User: What surface does this 75-residue minibinder cover on its target, a rhodanese domain-containing protein from the 50 kb inversion clade?

Target: MEGTEFHQDVVTVDVRAAKDLLGSAGYRYLDVRSVEEFNKSHVENAHNVPYMFITEAGRVKNPDFVAQVLAICKSEDHLVVACNSGGRSFRASVDLIDSGFKHIVNMGGGYSAWVDAGFAGNKPAEDLKTSCKFRP

Starting binder: QSEEAFHGDLDDLYPLLRYLFRQRLRREGASPEEIKRELAEFKERFARIVAEFKAAFRRGEPVSDASLERRMLGE

The predicted pose of the binder on its target:
Amino acid sequence: MEGTEFHQDVVTVDVRAAKDLLGSAGYRYLDVRSVEEFNKSHVENAHNVPYMFITEAGRVKNPDFVAQVLAICKSEDHLVVACNSGGRSFRASVDLIDSGFKHIVNMGGGYSAWVDAGFAGNKPAEDLKTSCKFRP
Amino acid sequence: QSEEAFHGDLDDLYPLLRYLFRQRLRREGASPEEIKRELAEFKERFARIVAEFKAAFRRGEPVSDASLERRMLGE
Repeated sequence: MEGTEFHQDVVTVDVRAAKDLLGSAGYRYLDVRSVEEFNKSHVENAHNVPYMFITEAGRVKNPDFVAQVLAICKSEDHLVVACNSGGRSFRASVDLIDSGFKHIVNMGGGYSAWVDAGFAGNKPAEDLKTSCKFRP
Repeated sequence: QSEEAFHGDLDDLYPLLRYLFRQRLRREGASPEEIKRELAEFKERFARIVAEFKAAFRRGEPVSDASLERRMLGE
């Protein structure tokens, strides 16, 4: 039980590197935010599988997360994994790697940084209708 | 409502920031004992700074995830 140490490196890249991977290297965008967050705004062509749920008892991990990801892609697929800030997606990336996914990249800074860089407002988010979630 | 989401986003960053910090300490050649000490200090610093950010958010002051990352990992 090594517990707190991650044995595999989780590749974490910034939003610009992630955009390059999505555009030219055939990576798919896996959005691990809640369905509610996703429906407000998201990267074009992103797939949504929530990593966490908010319940009356608090925040709980989606117990079906890996199975739901496998329902829409294969373990050999190339995925950019993202949430709002990079925290949930880092945890999701660890779980996917541990389950045999080979080509996982975590997007640091998350969807918030993606929007701040102007990507959502200029090209990939033409269907974006809602404002950002919180004020800095 | 957005306060609860903001707090959750901050708390979720801890595993990522701890991982990145630990990896930096390893690259710099820190001993296992130094890493243990530094990670304990990092955890306490994270809790203190997050409490500061949550209070600032409640006061309506501008805060961001990028500011937290900068405070925790680098100058």

Reply: It covers the target's S85–G86 loop and the adjoining helix bearing R88, F90 and R91, extending to R59 and V10. Binder helix 1 supplies most of the interface: its D9 and D12 meet arginines, while P15, L16 and Y19 gather around target F90. All structures and changes in binding here are computed, not measured.

User: The starting design is our baseline. Binder Q23, in helix 1, has no lasting target contact. Does predicted binding get worse or better with Q23W?

Reply: Worse, most likely. The variant has no reliable placement on the target, so contacts cannot explain the loss.

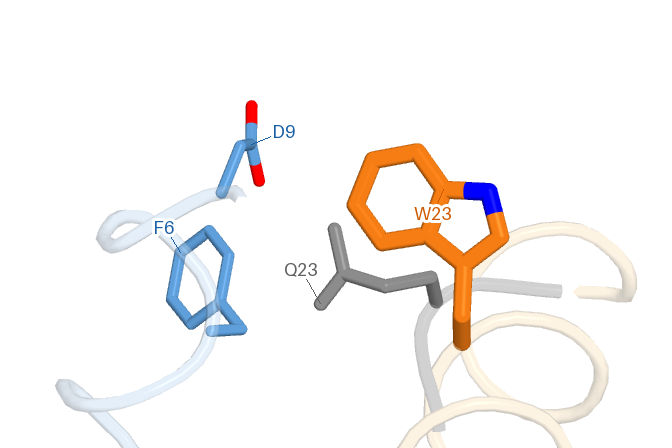
Q23W near target F6 and D9, with the old side chain gray, the new one orange and target residues blue. These views use one predicted model apiece and draw its polar contacts as dashes; the text goes by what most predictions agree on, which may be fewer bonds.

User: Binder D12, in helix 1, forms salt bridges with target R59, R88 and R91 and rests against G87 and R88. Does D12T hurt binding?

Reply: Yes, it is predicted to hurt. No dependable pose emerges. Threonine is uncharged, so the arginine cluster presumably loses its counter-charge.

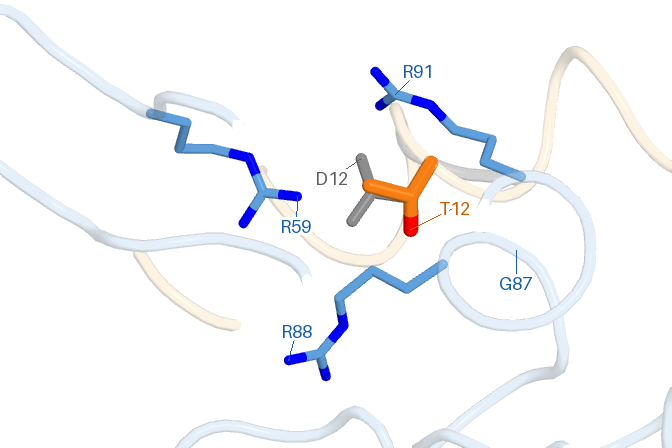
D12T laid onto the baseline pose, with target R59, G87, R88 and R91.

User: Binder V63, in a loop, grazes target R135. Is V63S a gain or a loss?

Reply: Seemingly neither; the prediction is a wash, and the baseline stays. The binding geometry is uncertain, leaving serine's contacts unknown.

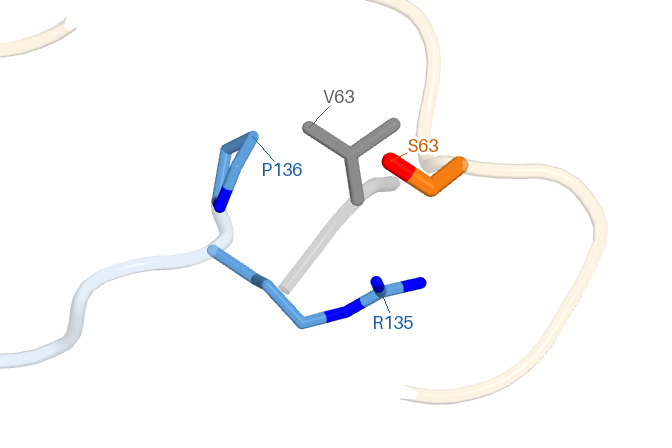
V63S with target R135 and P136.

User: Binder E4, early in helix 1, brushes target I54. Categorise E4I: affinity-enhancing, affinity-reducing or affinity-neutral.

Reply: Affinity-reducing, as modelled. Isoleucine might seem a natural partner for I54, but no trustworthy pose supports that pairing or explains the loss.

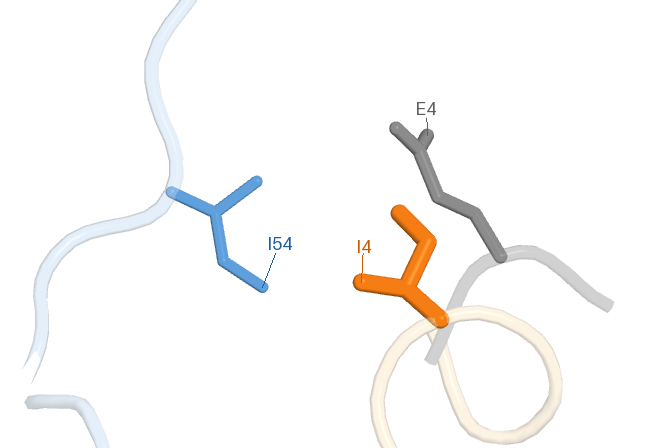
E4I with target I54.

User: Binder G8, in helix 1, only just reaches target R59. Is complex formation favoured or disfavoured by G8N?

Reply: Strongly favoured in the prediction, making this the baseline. N8 lies against R59 and hydrogen-bonds to it, probably providing an anchor that glycine cannot. The pose also shifts: binder D9 moves away from the like charge of target E37 and meets S85, while binder Y19 trades packing against target F6 for V10.

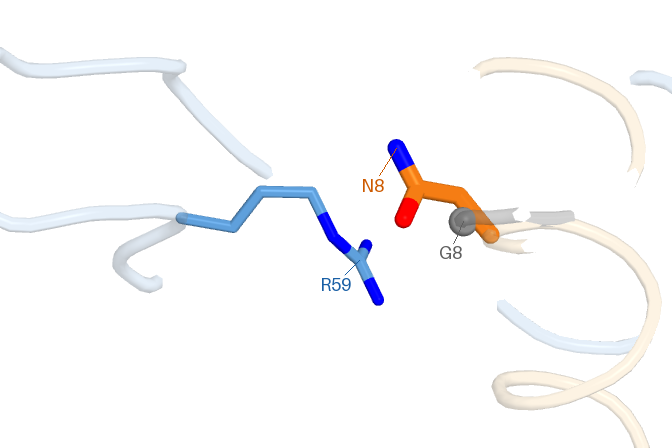
G8N with target R59.

User: In binder helix 1, P15 sits against target F90 and R91, and Q23 skims target D9. Rate P15A+Q23K as a modification to binding.

Reply: Very harmful, by the prediction. The complex has no convincing arrangement. Losing proline's packing may matter, but this trial cannot separate the two mutations.

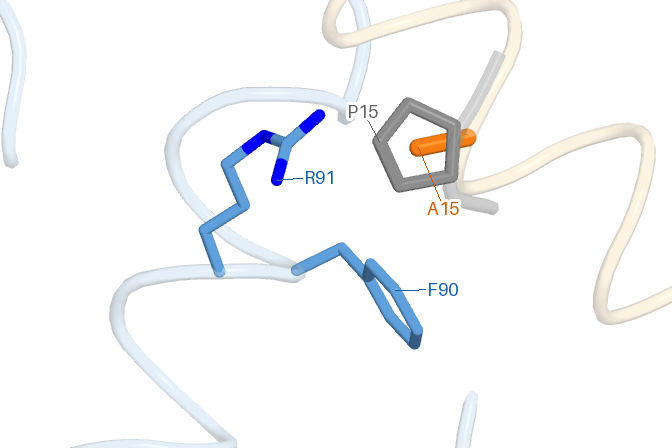
P15A with target F90 and R91.

User: Binder Y19, in helix 1, hydrogen-bonds to the backbone of target V10 and leans on V10 and F90. Does binding get worse or better with Y19W?

Reply: Much worse, as computed. No reliable pose results. Tryptophan is bulkier and lacks tyrosine's hydroxyl, so it may fit poorly or miss the backbone bond.

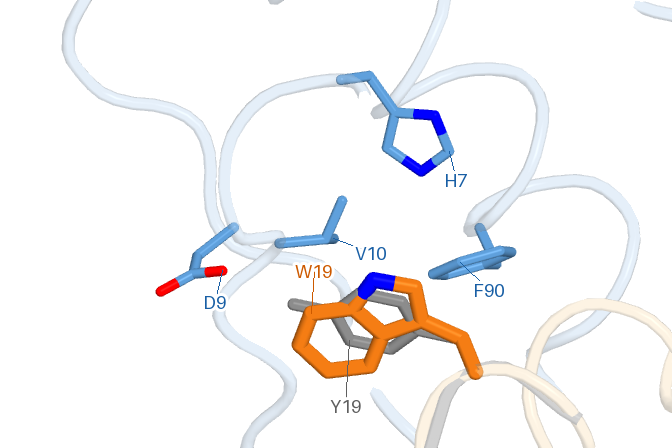
Y19W laid onto the baseline pose, with target H7, D9, V10 and F90.

User: Does Y19Q, replacing that same tyrosine beside target V10 and F90, hurt binding?

Reply: No, it is predicted to help, and it joins G8N in the baseline. Q19 keeps the V10 backbone bond and nestles against target D9 and F90. Binder L16 now reaches target T12 and binder Q23 hydrogen-bonds to target D9, although binder D12 loses its packing against R88. A slimmer hydrogen-bonding side chain plausibly lets the helix settle closer.

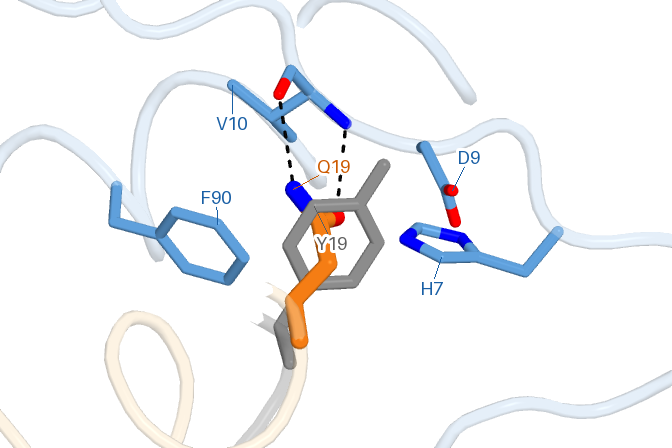
Y19Q with target H7, D9, V10 and F90.

User: Binder N8 touches and hydrogen-bonds to target R59. Is the reversion N8G a gain or a loss?

Reply: Seemingly a loss in predicted binding, so N8 stays. Glycine hardly reaches R59, binder D9 loses a hydrogen bond to target N84, and binder P15 comes off target R91. This supports the idea that asparagine steadies the wider interface.

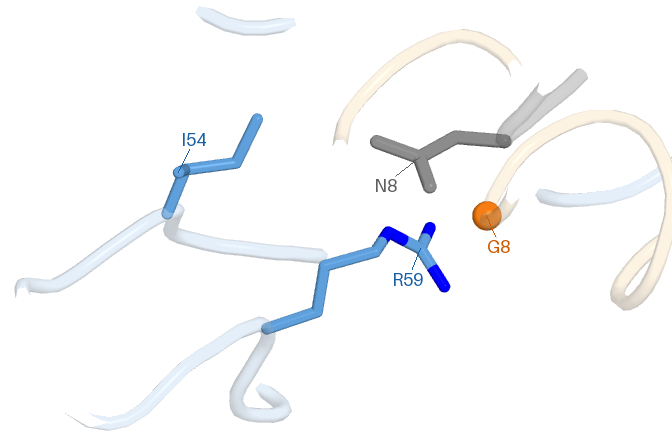
N8G with target I54 and R59.

User: Binder P62, in a loop, makes no persistent target contact. How would you categorise the effect of P62R on affinity?

Reply: About neutral, as modelled, and the baseline keeps proline. Arginine finds no steady partner either, probably because this position lies outside the interface.

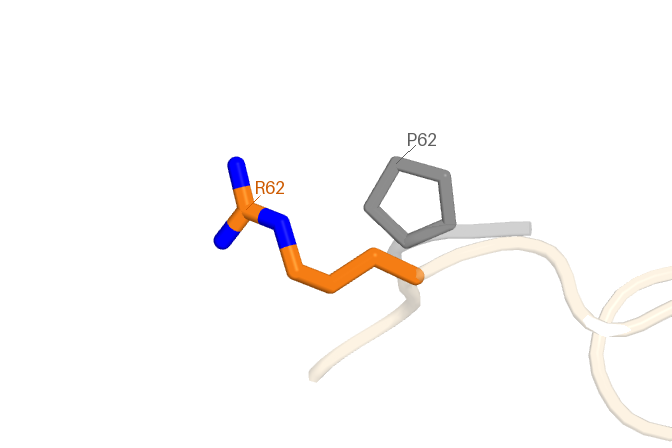
P62R, with no target residue close enough to be drawn.

User: Binder L13, in helix 1, lightly touches target S85, G86 and G87. Is complex formation favoured or disfavoured by L13W?

Reply: Strongly disfavoured, the prediction says. The binder cannot be placed with confidence. This glycine-rich stretch presents mostly backbone and likely offers no pocket for a large ring.

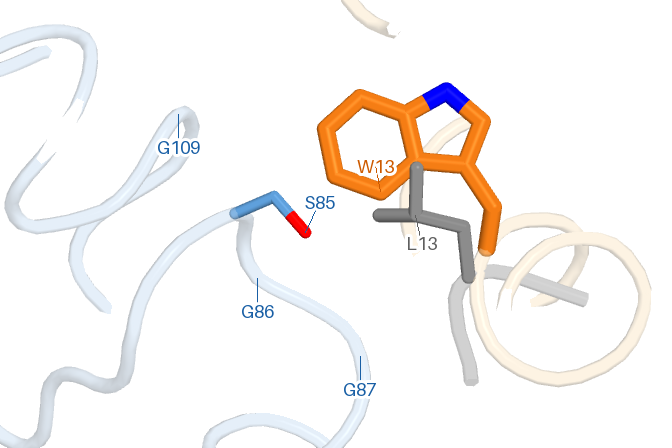
L13W with target S85, G86, G87 and G109.

User: Binder P15 rests on target F90 and R91. Rate P15V.

Reply: Very harmful to predicted binding. Its pose is unresolved. Valine is also small and nonpolar, so proline's ring shape or its influence on the helix may be what counts. That would also fit the P15A+Q23K result.

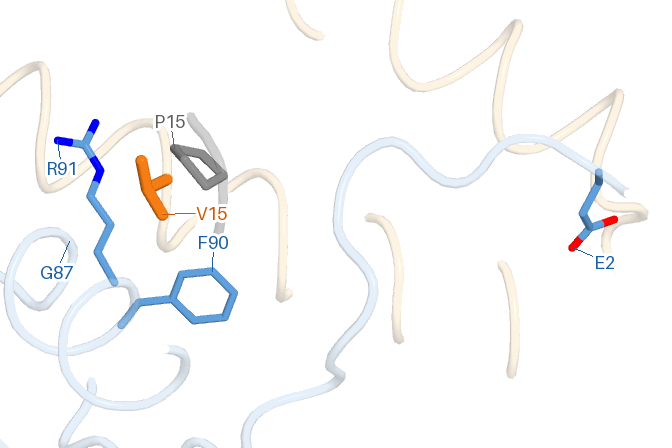
P15V with target E2, G87, F90 and R91.

User: Binder L16, in helix 1, is tucked against target T12 and F90. Is binding worse or better with L16W?

Reply: It is expected to be far worse. No credible bound arrangement appears. Leucine probably fills a snug space that cannot take tryptophan.

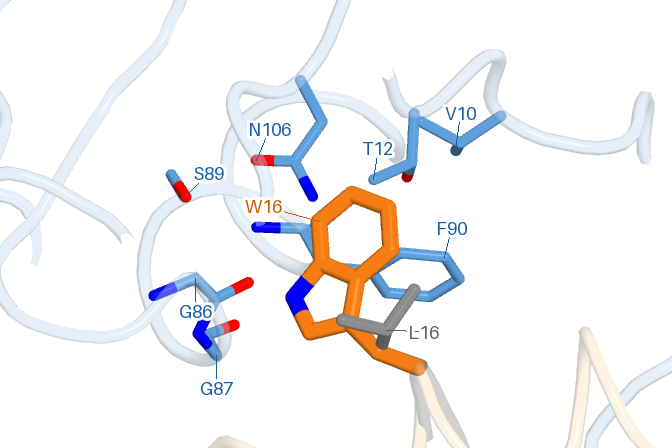
L16W laid onto the baseline pose, with target V10, T12, G86, G87, S89, F90 and N106.

User: Neither binder D11, in helix 1, nor K36, in helix 2, steadily contacts the target. Does D11Y+K36R hurt binding?

Reply: Yes, predicted binding suffers badly. Neither new side chain engages the target, yet the pose shifts. Binder N8 loses its hydrogen bond to target R59, and binder D9 loses its hydrogen bond to N84 and salt bridge to R88. Removing negative charge from a helix that faces arginines could contribute, but neither mutation is tried alone.

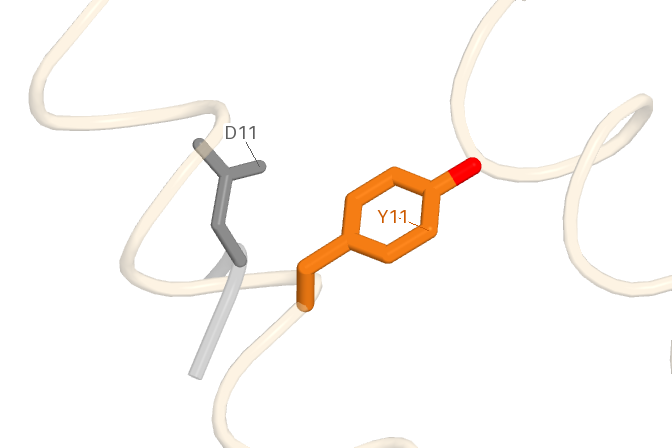
D11Y, with no target residue near enough to be drawn.

User: Binder E4 still has only a glancing contact with target I54. Is E4G a gain or a loss?

Reply: A large predicted loss. There is no dependable pose, and so faint a contact hardly explains it. Both glycine and isoleucine remove a negative charge, which may matter near this basic patch; glycine may also loosen the helix.

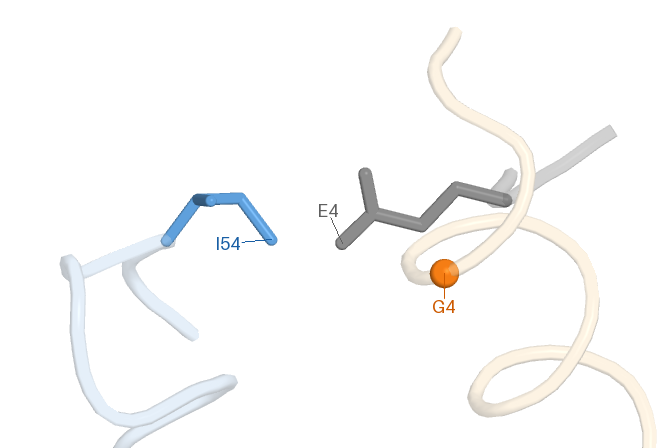
E4G with target I54.

User: In binder helix 3, D65 lies against target S85, while L68 has no regular target contact. Is D65F+L68F affinity-enhancing, affinity-reducing or affinity-neutral?

Reply: Affinity-enhancing, as computed, and both mutations enter the baseline. F65 covers target S85 and S112, whereas F68 finds no steady partner there. Binder L13 settles against S85, though binder D9 again approaches the like charge of target E37. Broader packing by F65 is a plausible reason, but F68 could act within the binder, so the credit belongs to the pair.

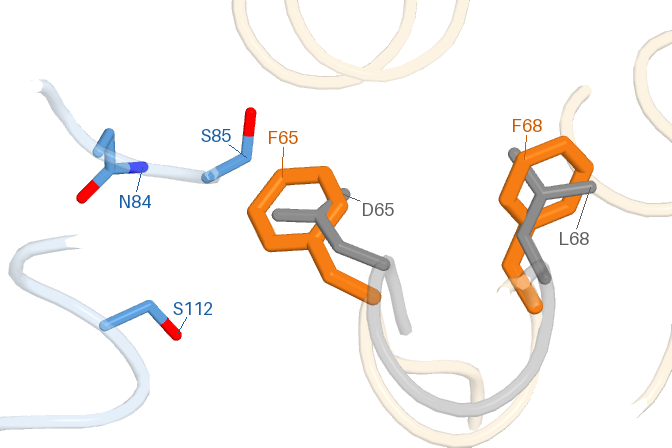
D65F+L68F with target N84, S85 and S112.

User: Which design comes out best overall?

Reply: The one carrying G8N+Y19Q+D65F+L68F. It is predicted to bind far better than the start, with a confidently modelled interface.

Its sequence is: QSEEAFHNDLDDLYPLLRQLFRQRLRREGASPEEIKRELAEFKERFARIVAEFKAAFRRGEPVSFASFERRMLGE

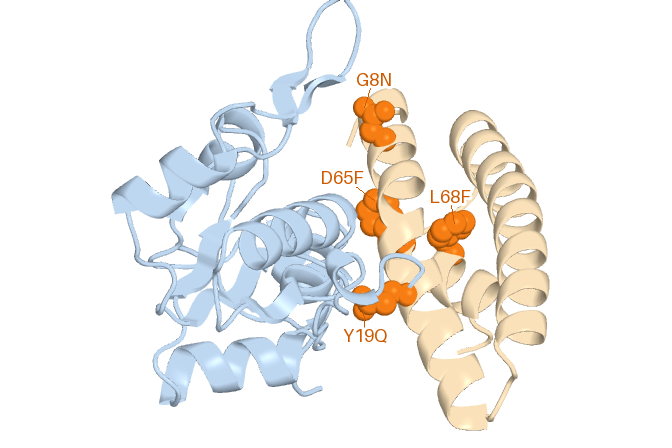
The whole final complex, with the target pale blue, the binder pale orange and side chains that differ from the start as orange spheres.

User: What does this target want from a binder?

Reply: The predictions favour a helix that brings acidic and polar groups to the target's arginines. Binder D12 pairs with target R59 and R91, and binder D9 pairs with R88 and hydrogen-bonds to N84. Asparagine is preferred over glycine at binder position 8, beside R59, although the final model shows packing there without the earlier hydrogen bond.

Around target F90 and the neighbouring loop, they favour a close fit: binder P15, L13 and L16, with a slender Q19 bonding to the backbone of target V10 and Q23 bonding to target D9. In binder helix 3, phenylalanines at 65 and 68 are favoured together, with F65 against target S85 and S112.

They argue against tryptophan at binder positions 13, 16, 19 and 23, valine at 15, threonine at 12, and the pairs P15A+Q23K and D11Y+K36R. They also favour keeping binder E4, a reminder that a residue with little target contact is not necessarily free to change.